Mutating a minibinder against a bacterial response regulator

The target is a response regulator from Bacilli, possibly a single domain of it.

Target sequence: MKLLVAEDQSMLRDAMCQLLLMEESVSTIDQAGNGEEAIAILSNKAIDVAILDVEMPILSGLDVLEWVRKYQNVKVIIVTTFKRSGYFQRAIRSNVDAYVLKDRSVADLMKTIQKVLSGGKEYSPELMENVISNPLSEQEIKILSLIAQGKTSKEIACTLFLSNGTVRNYTSNIFDKLGVNNRLEALKIAREKDWL

Starting binder sequence: SLEFLRKQTEQVKRVAAAEGLSIETLRLNAILGIEMAERLFPPSTPGLREVQEAARRAINSEDEADYDRFFSLLLRFVRKKEAEAQ

Backbone model:
């Protein structure tokens, strides 16, 4: 099989590729340090599976996934160290083939690759748990993140190009959804659930 | 290869000393490093168990000192195996 590995940290990328090349079923690996390089490789070479880190400079792994879904039929595995529900929701909307934690062994990654090539899907249970239990929309998470930074409703409104009244309505909805009465309680839940 | 593992381990230690590395980056490098050692050597290889125990401790830790100990033990193990192969 022909792989693309996109990871901005060269030490991690080199080590991952070395371990993958020890697998007899892997014939070639093309490497990218960012999403722009990844798209260039995908445009010019036959790739069976693209393994993309979420957080890369220039274009993210999610940006590359969305590009692939418009223009190609390549299998896409997103790897991440973060349990951010917004990233997972975006990947699911783009019909990602796998969305897994990056702190797994390369042997486990090879099992995911085989599953994806056979038409299967794989999502790490930890990432699914955060999404299933998170009642907040993407906009509500953005507002709660700005609250965590100490921003006032007026500052949030300015940042998001919303009215002050609209921000207050979002904040009230966040509190209702979480069953809390104030900002401190909302932030405690969001931090415990790793939503921010 | 054993040479790749030595060079990779030296690079991790060098960058950690010069710029610092996050616990996340140290953990990912430790996971990959011990996996590579386990693929290069049979489980019964003398000295490997000590390195494996240090890896498990480090991967479950937020303390940079546990990572320093692991990478130092891994590097010493690799260098010893290189010397034995000559």
């Amino acid at each position: 099989m022909k792989l693309l590995v996109a990871e901005d940290q060269s030490m991690l990328r080199d080590a991952m590729c070395q371990l993958l090349l020890m697998e007899e079923s892997v014939s070639t690996i093309d490497q990218a340090g960012n999403g722009e390089e990844a798209i260039a490789i995908l445009s010019n070479k036959a790739i069976d599976v693209a393994i993309l880190d979420v957080e890369m400079p220039i274009l993210s792994g999610l940006d590359v996934l969305e590009w692939v879904r418009k223009y190609q039929n390549v299998k896409v595995i997103i790897v991440t160290t973060f349990k951010r529900s917004g990233y997972f929701q975006r990947a699911i909307r783009s019909n990602v083939d796998a969305y897994v934690l990056k702190d797994r062994s390369v042997a486990d990654l090879m099992k995911t690759i085989q599953k994806v090539l056979s038409g299967g899907k794989e999502y790490s249970p930890e990432l699914m748990e955060n999404v299933i239990s998170n009642p907040l929309s993407e906009q509500e998470i953005k507002i709660l993140s700005l609250i965590a930074q100490g921003k006032t409703s007026k500052e949030i409104a300015c940042t998001l190009f919303l009215s002050n009244g609209t921000v207050r309505n979002y904040t009230s909805n966040i509190f209702d959804k979480l069953g809390v009465n104030n900002r401190l309680e909302a932030l405690k839940i969001a931090r415990e659930k790793d939503w921010l | 290869s054993l040479e790749f593992l030595r060079k990779q381990t030296e690079q991790v230690k060098r960058v950690a000393a010069a710029e610092g590395l996050s616990i996340e980056t140290l953990r990912l490098n430790a996971i990959l490093g011990i996996e590579m050692a386990e693929r290069l050597f049979p489980p019964s290889t003398p000295g490997l168990r000590e390195v494996q125990e240090a890896a498990r401790r480090a991967i479950n830790s937020e303390d940079e000192a546990d990572y320093d100990r692991f990478f130092s033990l891994l590097l010493r193990f690799v260098r010893k195996k290189e010397a034995e192969a000559q």

All structures and binding effects described here come from computation, not from experiment.

1. Suppose we swap in E24M+R39D, where the binder's Glu24 hydrogen-bonds to target Thr81, and its Arg39 lies against target Leu19 and Met22 and forms a salt bridge with Glu23. Would that be an upgrade for binding? No, a large predicted downgrade, with no reliable bound structure. Aspartate would put a negative charge near Glu23, a plausible cause, though either mutation could be responsible.

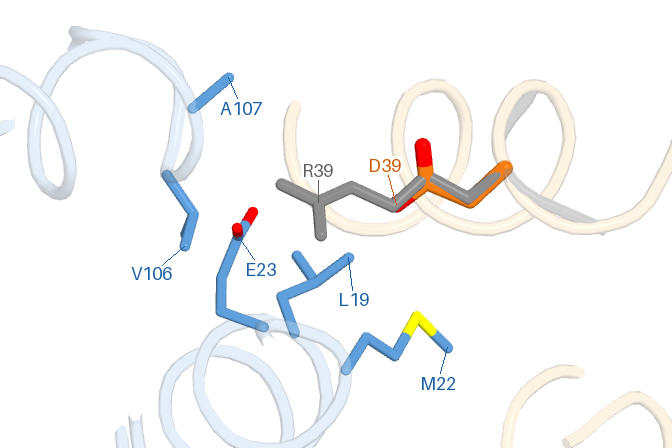
R39D beside target Leu19, Met22 and Glu23, with the old side chain gray, the new one orange and target residues blue. Throughout, dashed lines are the polar contacts of just the one model drawn; the discussion ignores those that don't recur across predictions.

2. T25N+R39H changes the binder's Thr25, which hydrogen-bonds to target Gln9, along with Arg39. Is this mutant an improvement or a regression over the starting design? A severe regression in predicted binding, and its position on the target is uncertain. Histidine is shorter than arginine and mostly uncharged, so it probably cannot replace the salt bridge.

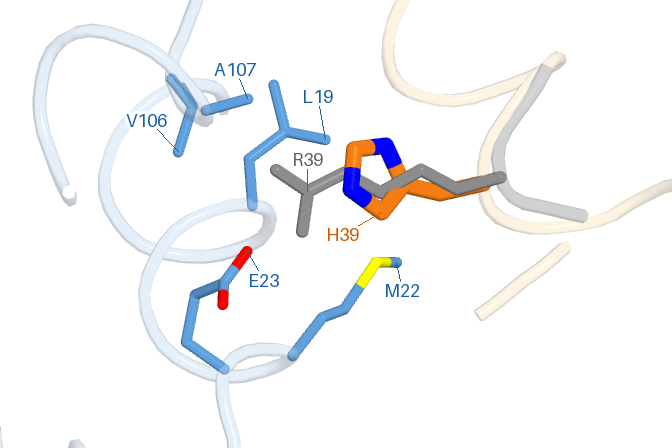
R39H near target Leu19, Met22 and Glu23.

3. The binder's Val12 grazes target Met11, Glu24 bonds to target Thr81, and Met36 rests on target Leu19. If we make V12M+E24S+M36I, do we lose affinity? Yes, predicted affinity falls sharply, and no dependable complex emerges. Serine may be too short to reach Thr81, but its effect cannot be separated from the others.

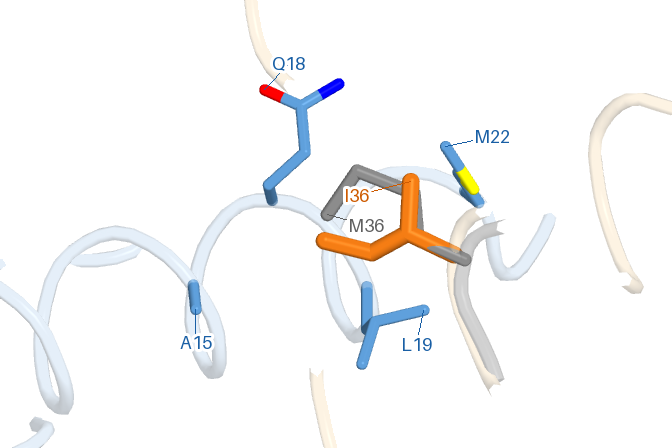
M36I with target Ala15, Gln18, Leu19 and Met22.

4. The binder's Gln11 touches target Met11, Leu28 sits among target Leu12, Lys102 and Asp103, and Ile31 also meets Asp103. Would Q11L+L28Y+I31F be an upgrade? No, a downgrade in modelled binding, again without a trustworthy placement. The aromatic rings may be too bulky to fit against the target's Lys102–Asp103 loop.

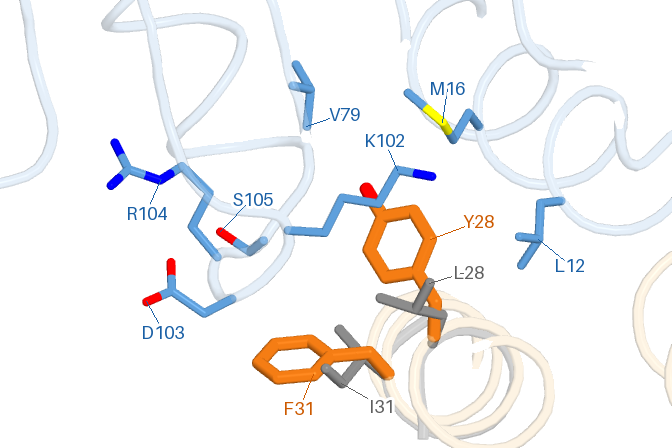
L28Y+I31F near target Leu12, Met16, Lys102 and Asp103.

5. E53A+R76E alters residues in the binder's third and fourth helices, neither in steady contact with the target. Is it an improvement or a regression? An improvement in predicted binding, and this mutant becomes the running best. The new residues make no steady contact either, so the interface does not explain the gain.

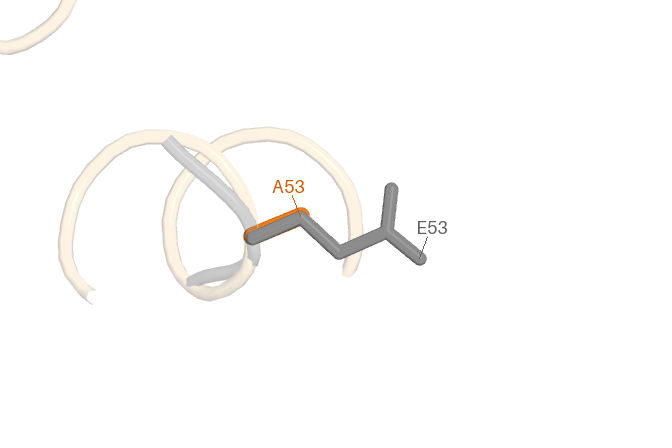
E53A, with no target residue close enough to be drawn.

6. The binder's Leu28 touches target Leu12, Lys102 and Asp103, its Ala30 has no steady partner, and its Leu40 brushes target Met22. If we make L28I+A30V+L40I, do we lose affinity? Yes, computed affinity falls. Ile28 keeps the same neighbours, and Val30 and Ile40 make no lasting contact. Elsewhere, binder Glu24 loses its hydrogen bond to target Thr81, and binder Leu32 leaves target Leu12. All the new side chains branch close to the backbone, which helices tolerate less well, so they may shift the second helix.

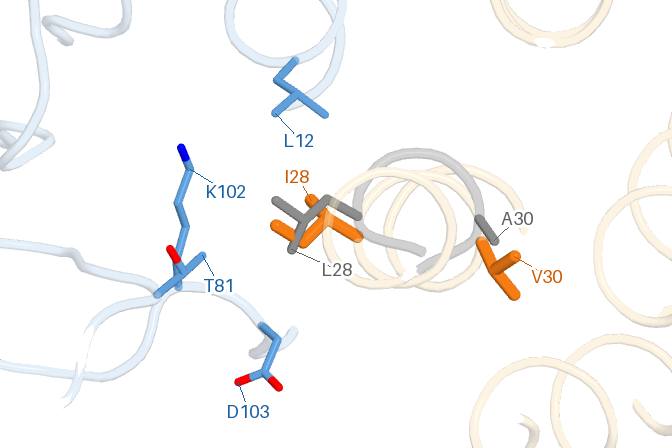
L28I+A30V with target Leu12, Thr81, Lys102 and Asp103.

7. Suppose we make L40I alone, changing only the binder leucine that skims target Met22. Would that be an upgrade? No, predicted binding is more of a wash, and Leu40 stays. Isoleucine gives up the faint contact at no evident cost. The previous loss therefore probably involves L28I, A30V or the combination.

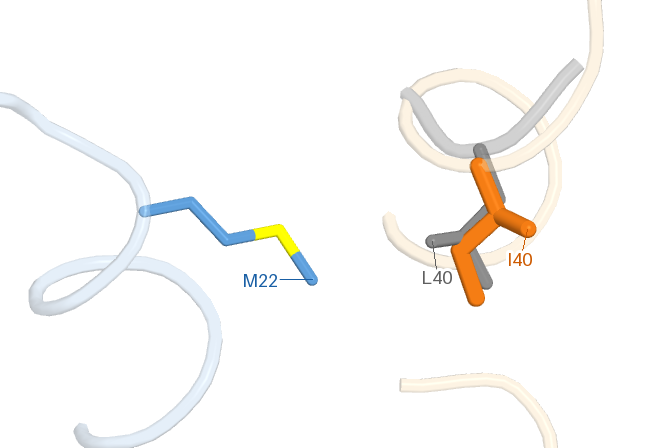
L40I beside target Met22.

8. N29H replaces an asparagine in the binder's second helix that only just reaches target Met11 and Leu12. Is it an improvement or a regression over the running best? An improvement in predicted binding, and it is carried forward. His29 settles against both residues, although binder Leu21 comes off Met11 and binder Leu32 off Leu12. The ring likely covers this hydrophobic patch better than the small, polar amide.

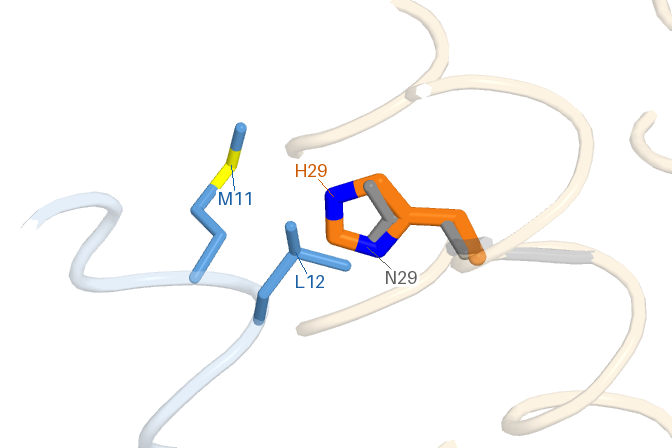
N29H with target Met11 and Leu12.

9. The binder's Phe4 lies across target Asp14, Ala15 and Gln18, while Arg39 pairs with target Glu23. If we make F4G+R39H, do we lose affinity? Yes, expected affinity drops steeply, and the binding mode is unresolved. Glycine removes the ring and may loosen the first helix, while histidine probably forfeits the charge pair.

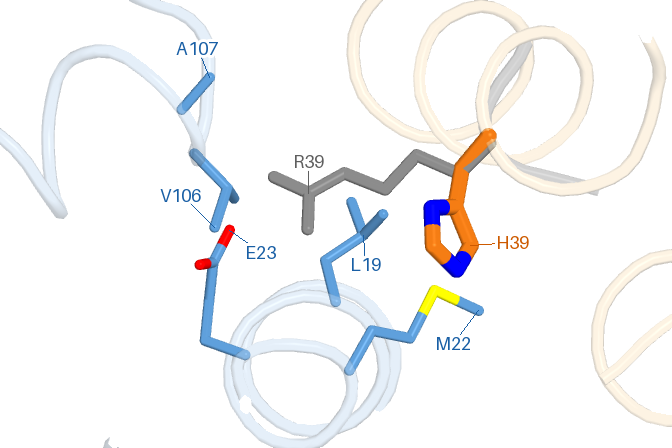
R39H shown with target Leu19, Met22 and Glu23.

10. Suppose we swap in M36I+R39A. Binder Met36 now contacts target Gln18 and Leu19, and binder Arg39 still engages Leu19, Met22 and Glu23. Would that be an upgrade? No, a major downgrade in predicted binding. Ile36 touches target Ala15 and Leu19, and binder Leu32 trades Leu19 for target Leu12. Ala39 retains only Met22, losing the salt bridge and arginine's hydrogen bond to the Leu19 backbone. That loss is a likely cause, although M36I may contribute.

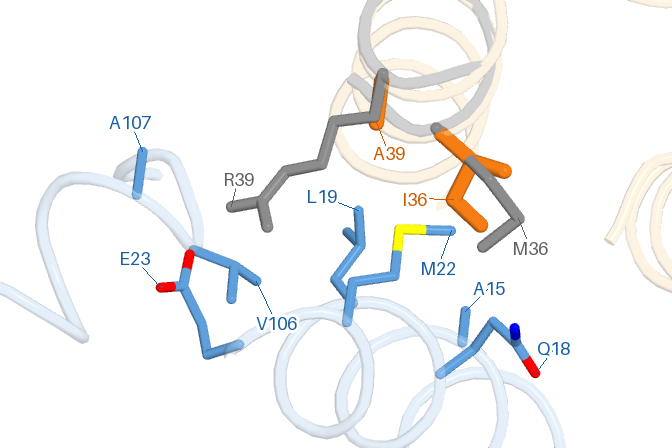
M36I+R39A with target Ala15, Gln18, Leu19, Met22 and Glu23.

11. In the binder, Gln8 hydrogen-bonds to the backbone of target Met11, Met36 leans on target Gln18 and Leu19, and Arg57 has no steady target contact. Is Q8H+M36L+R57K an improvement or a regression? An improvement in computed binding, giving a new running best. His8 exchanges the hydrogen bond for contact with target Ala15, Leu36 keeps methionine's partners, and Lys57 stays off the interface. Binder Leu32 also regains target Leu12. A snugger fit along the target helix may explain the gain, but no single mutation can take the credit.

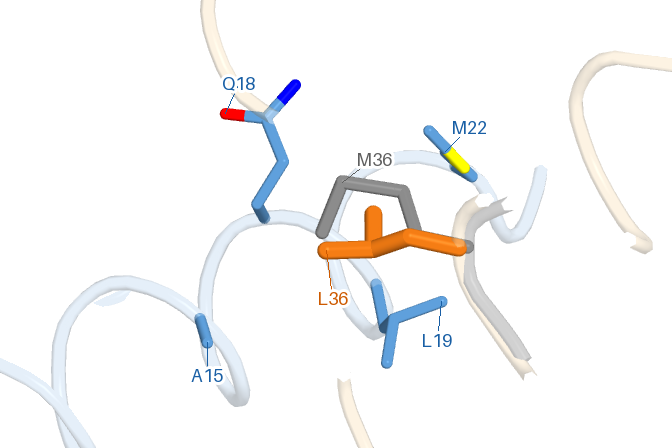
M36L near target Ala15, Gln18, Leu19 and Met22.

12. Binder His29 covers target Met11 and Leu12, and binder Leu36 meets target Gln18 and Leu19. If we make H29Q+L36M, do we lose affinity? Yes, predicted affinity falls. Gln29 keeps the same partners and binder Leu21 returns to Met11, but Met36 holds only Leu19. The contacts change little; perhaps these more flexible side chains cost more to fix in place.

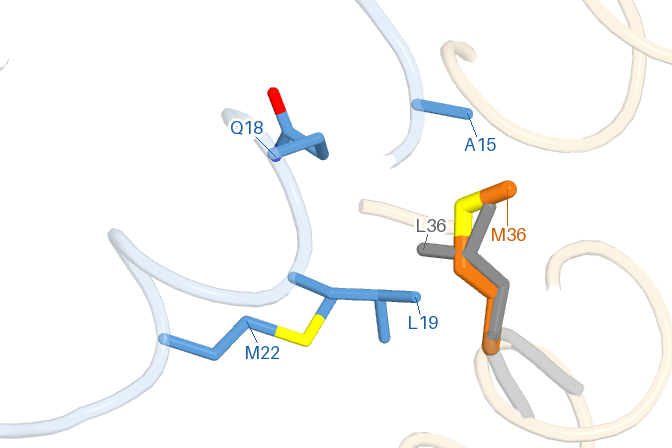
L36M near target Ala15, Gln18, Leu19 and Met22.

13. Suppose we introduce H8T+L36G, replacing the binder's histidine on target Ala15 and its leucine on target Gln18 and Leu19. Would that be an upgrade? No, modelled binding is far weaker. Thr8 scarcely reaches Ala15, and Gly36 hardly meets Leu19. Binder Leu32 and Arg39 also lose their packing against target Leu12 and Leu19, respectively. The smaller residues probably leave gaps, and glycine may destabilize the helix.

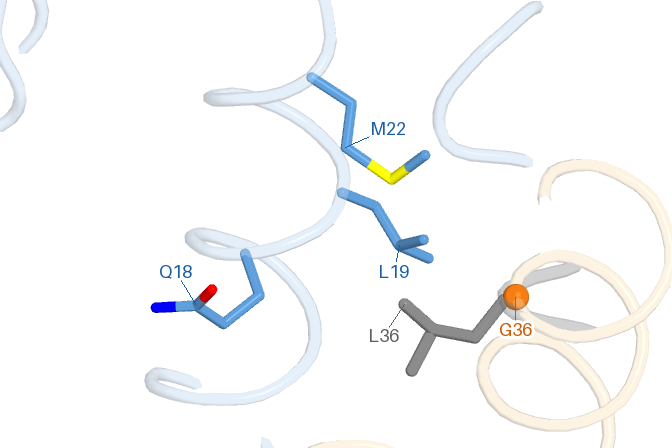
L36G with target Gln18, Leu19 and Met22.

14. Binder Leu40 still makes only glancing contact with target Met22. Is L40I an improvement or a regression over the present running best? Neither; it is predicted to perform on par, and is not kept. Ile40 again has no steady contact, suggesting that this edge position contributes little.

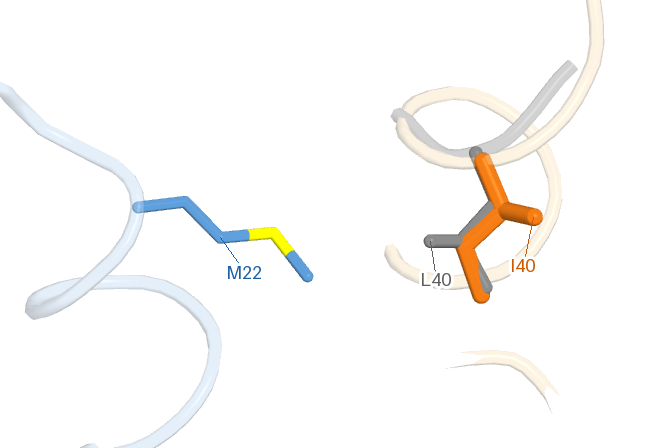
L40I next to target Met22.

15. The binder's Phe4 spans target Asp14, Ala15 and Gln18, while its Thr25 now only grazes target Gln9. If we make F4A+T25S, do we lose affinity? Yes, predicted affinity falls a long way, leaving no convincing bound arrangement. Losing the broad ring seems the likelier cause, since the F4G mutant also fares badly, though Phe4 is never changed alone.

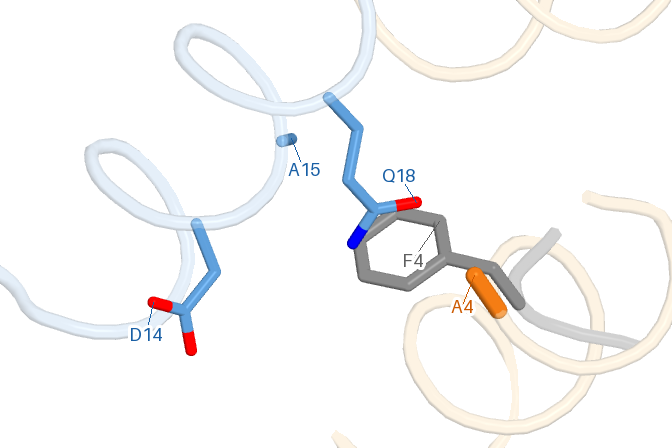
F4A with target Asp14, Ala15 and Gln18.

The best design overall is mutant 11, which carries Q8H+N29H+M36L+E53A+R57K+R76E and is predicted to bind far better than the starting design.

Final binder sequence: SLEFLRKHTEQVKRVAAAEGLSIETLRLHAILGIELAERLFPPSTPGLREVQAAARKAINSEDEADYDRFFSLLLEFVRKKEAEAQ

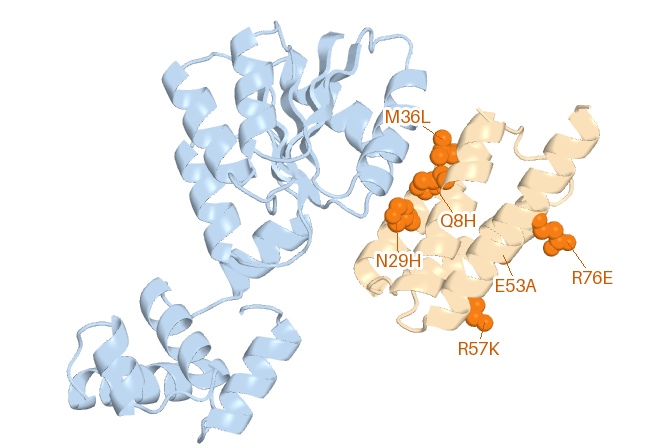
The final complex, with the target pale blue, the binder pale orange and side chains that differ from the start as orange spheres.

The predictions favor a binder that covers the target's largely hydrophobic helix face from Met11 to Met22. On the binder's second helix, that means leucines at 28, 32 and 36, and histidine at 29, the only gain traced to a single mutation. On the first helix, they favor an aromatic ring at 4 and accommodate histidine at 8, both over target Ala15, while Gln11 and Val15 rest on target Met11.

Polar contacts border this patch. Binder position 39 appears to need a long, positive side chain that crosses target Leu19 and Met22 to reach Glu23: every mutant lacking Arg39 is predicted to bind far worse, although each carries another mutation. Binder Glu24 hydrogen-bonds to target Thr81, and binder Glu35, never mutated, bonds to the backbone of target Val106 and Ala107.

Binder position 40 accepts leucine or isoleucine. With the caution that the evidence comes from combined mutations, the predictions argue against replacing Arg39 or Glu24, shrinking Phe4, putting glycine or isoleucine at 36, crowding 28 and 31 with aromatic rings, or adding several residues branched near the backbone to the second helix.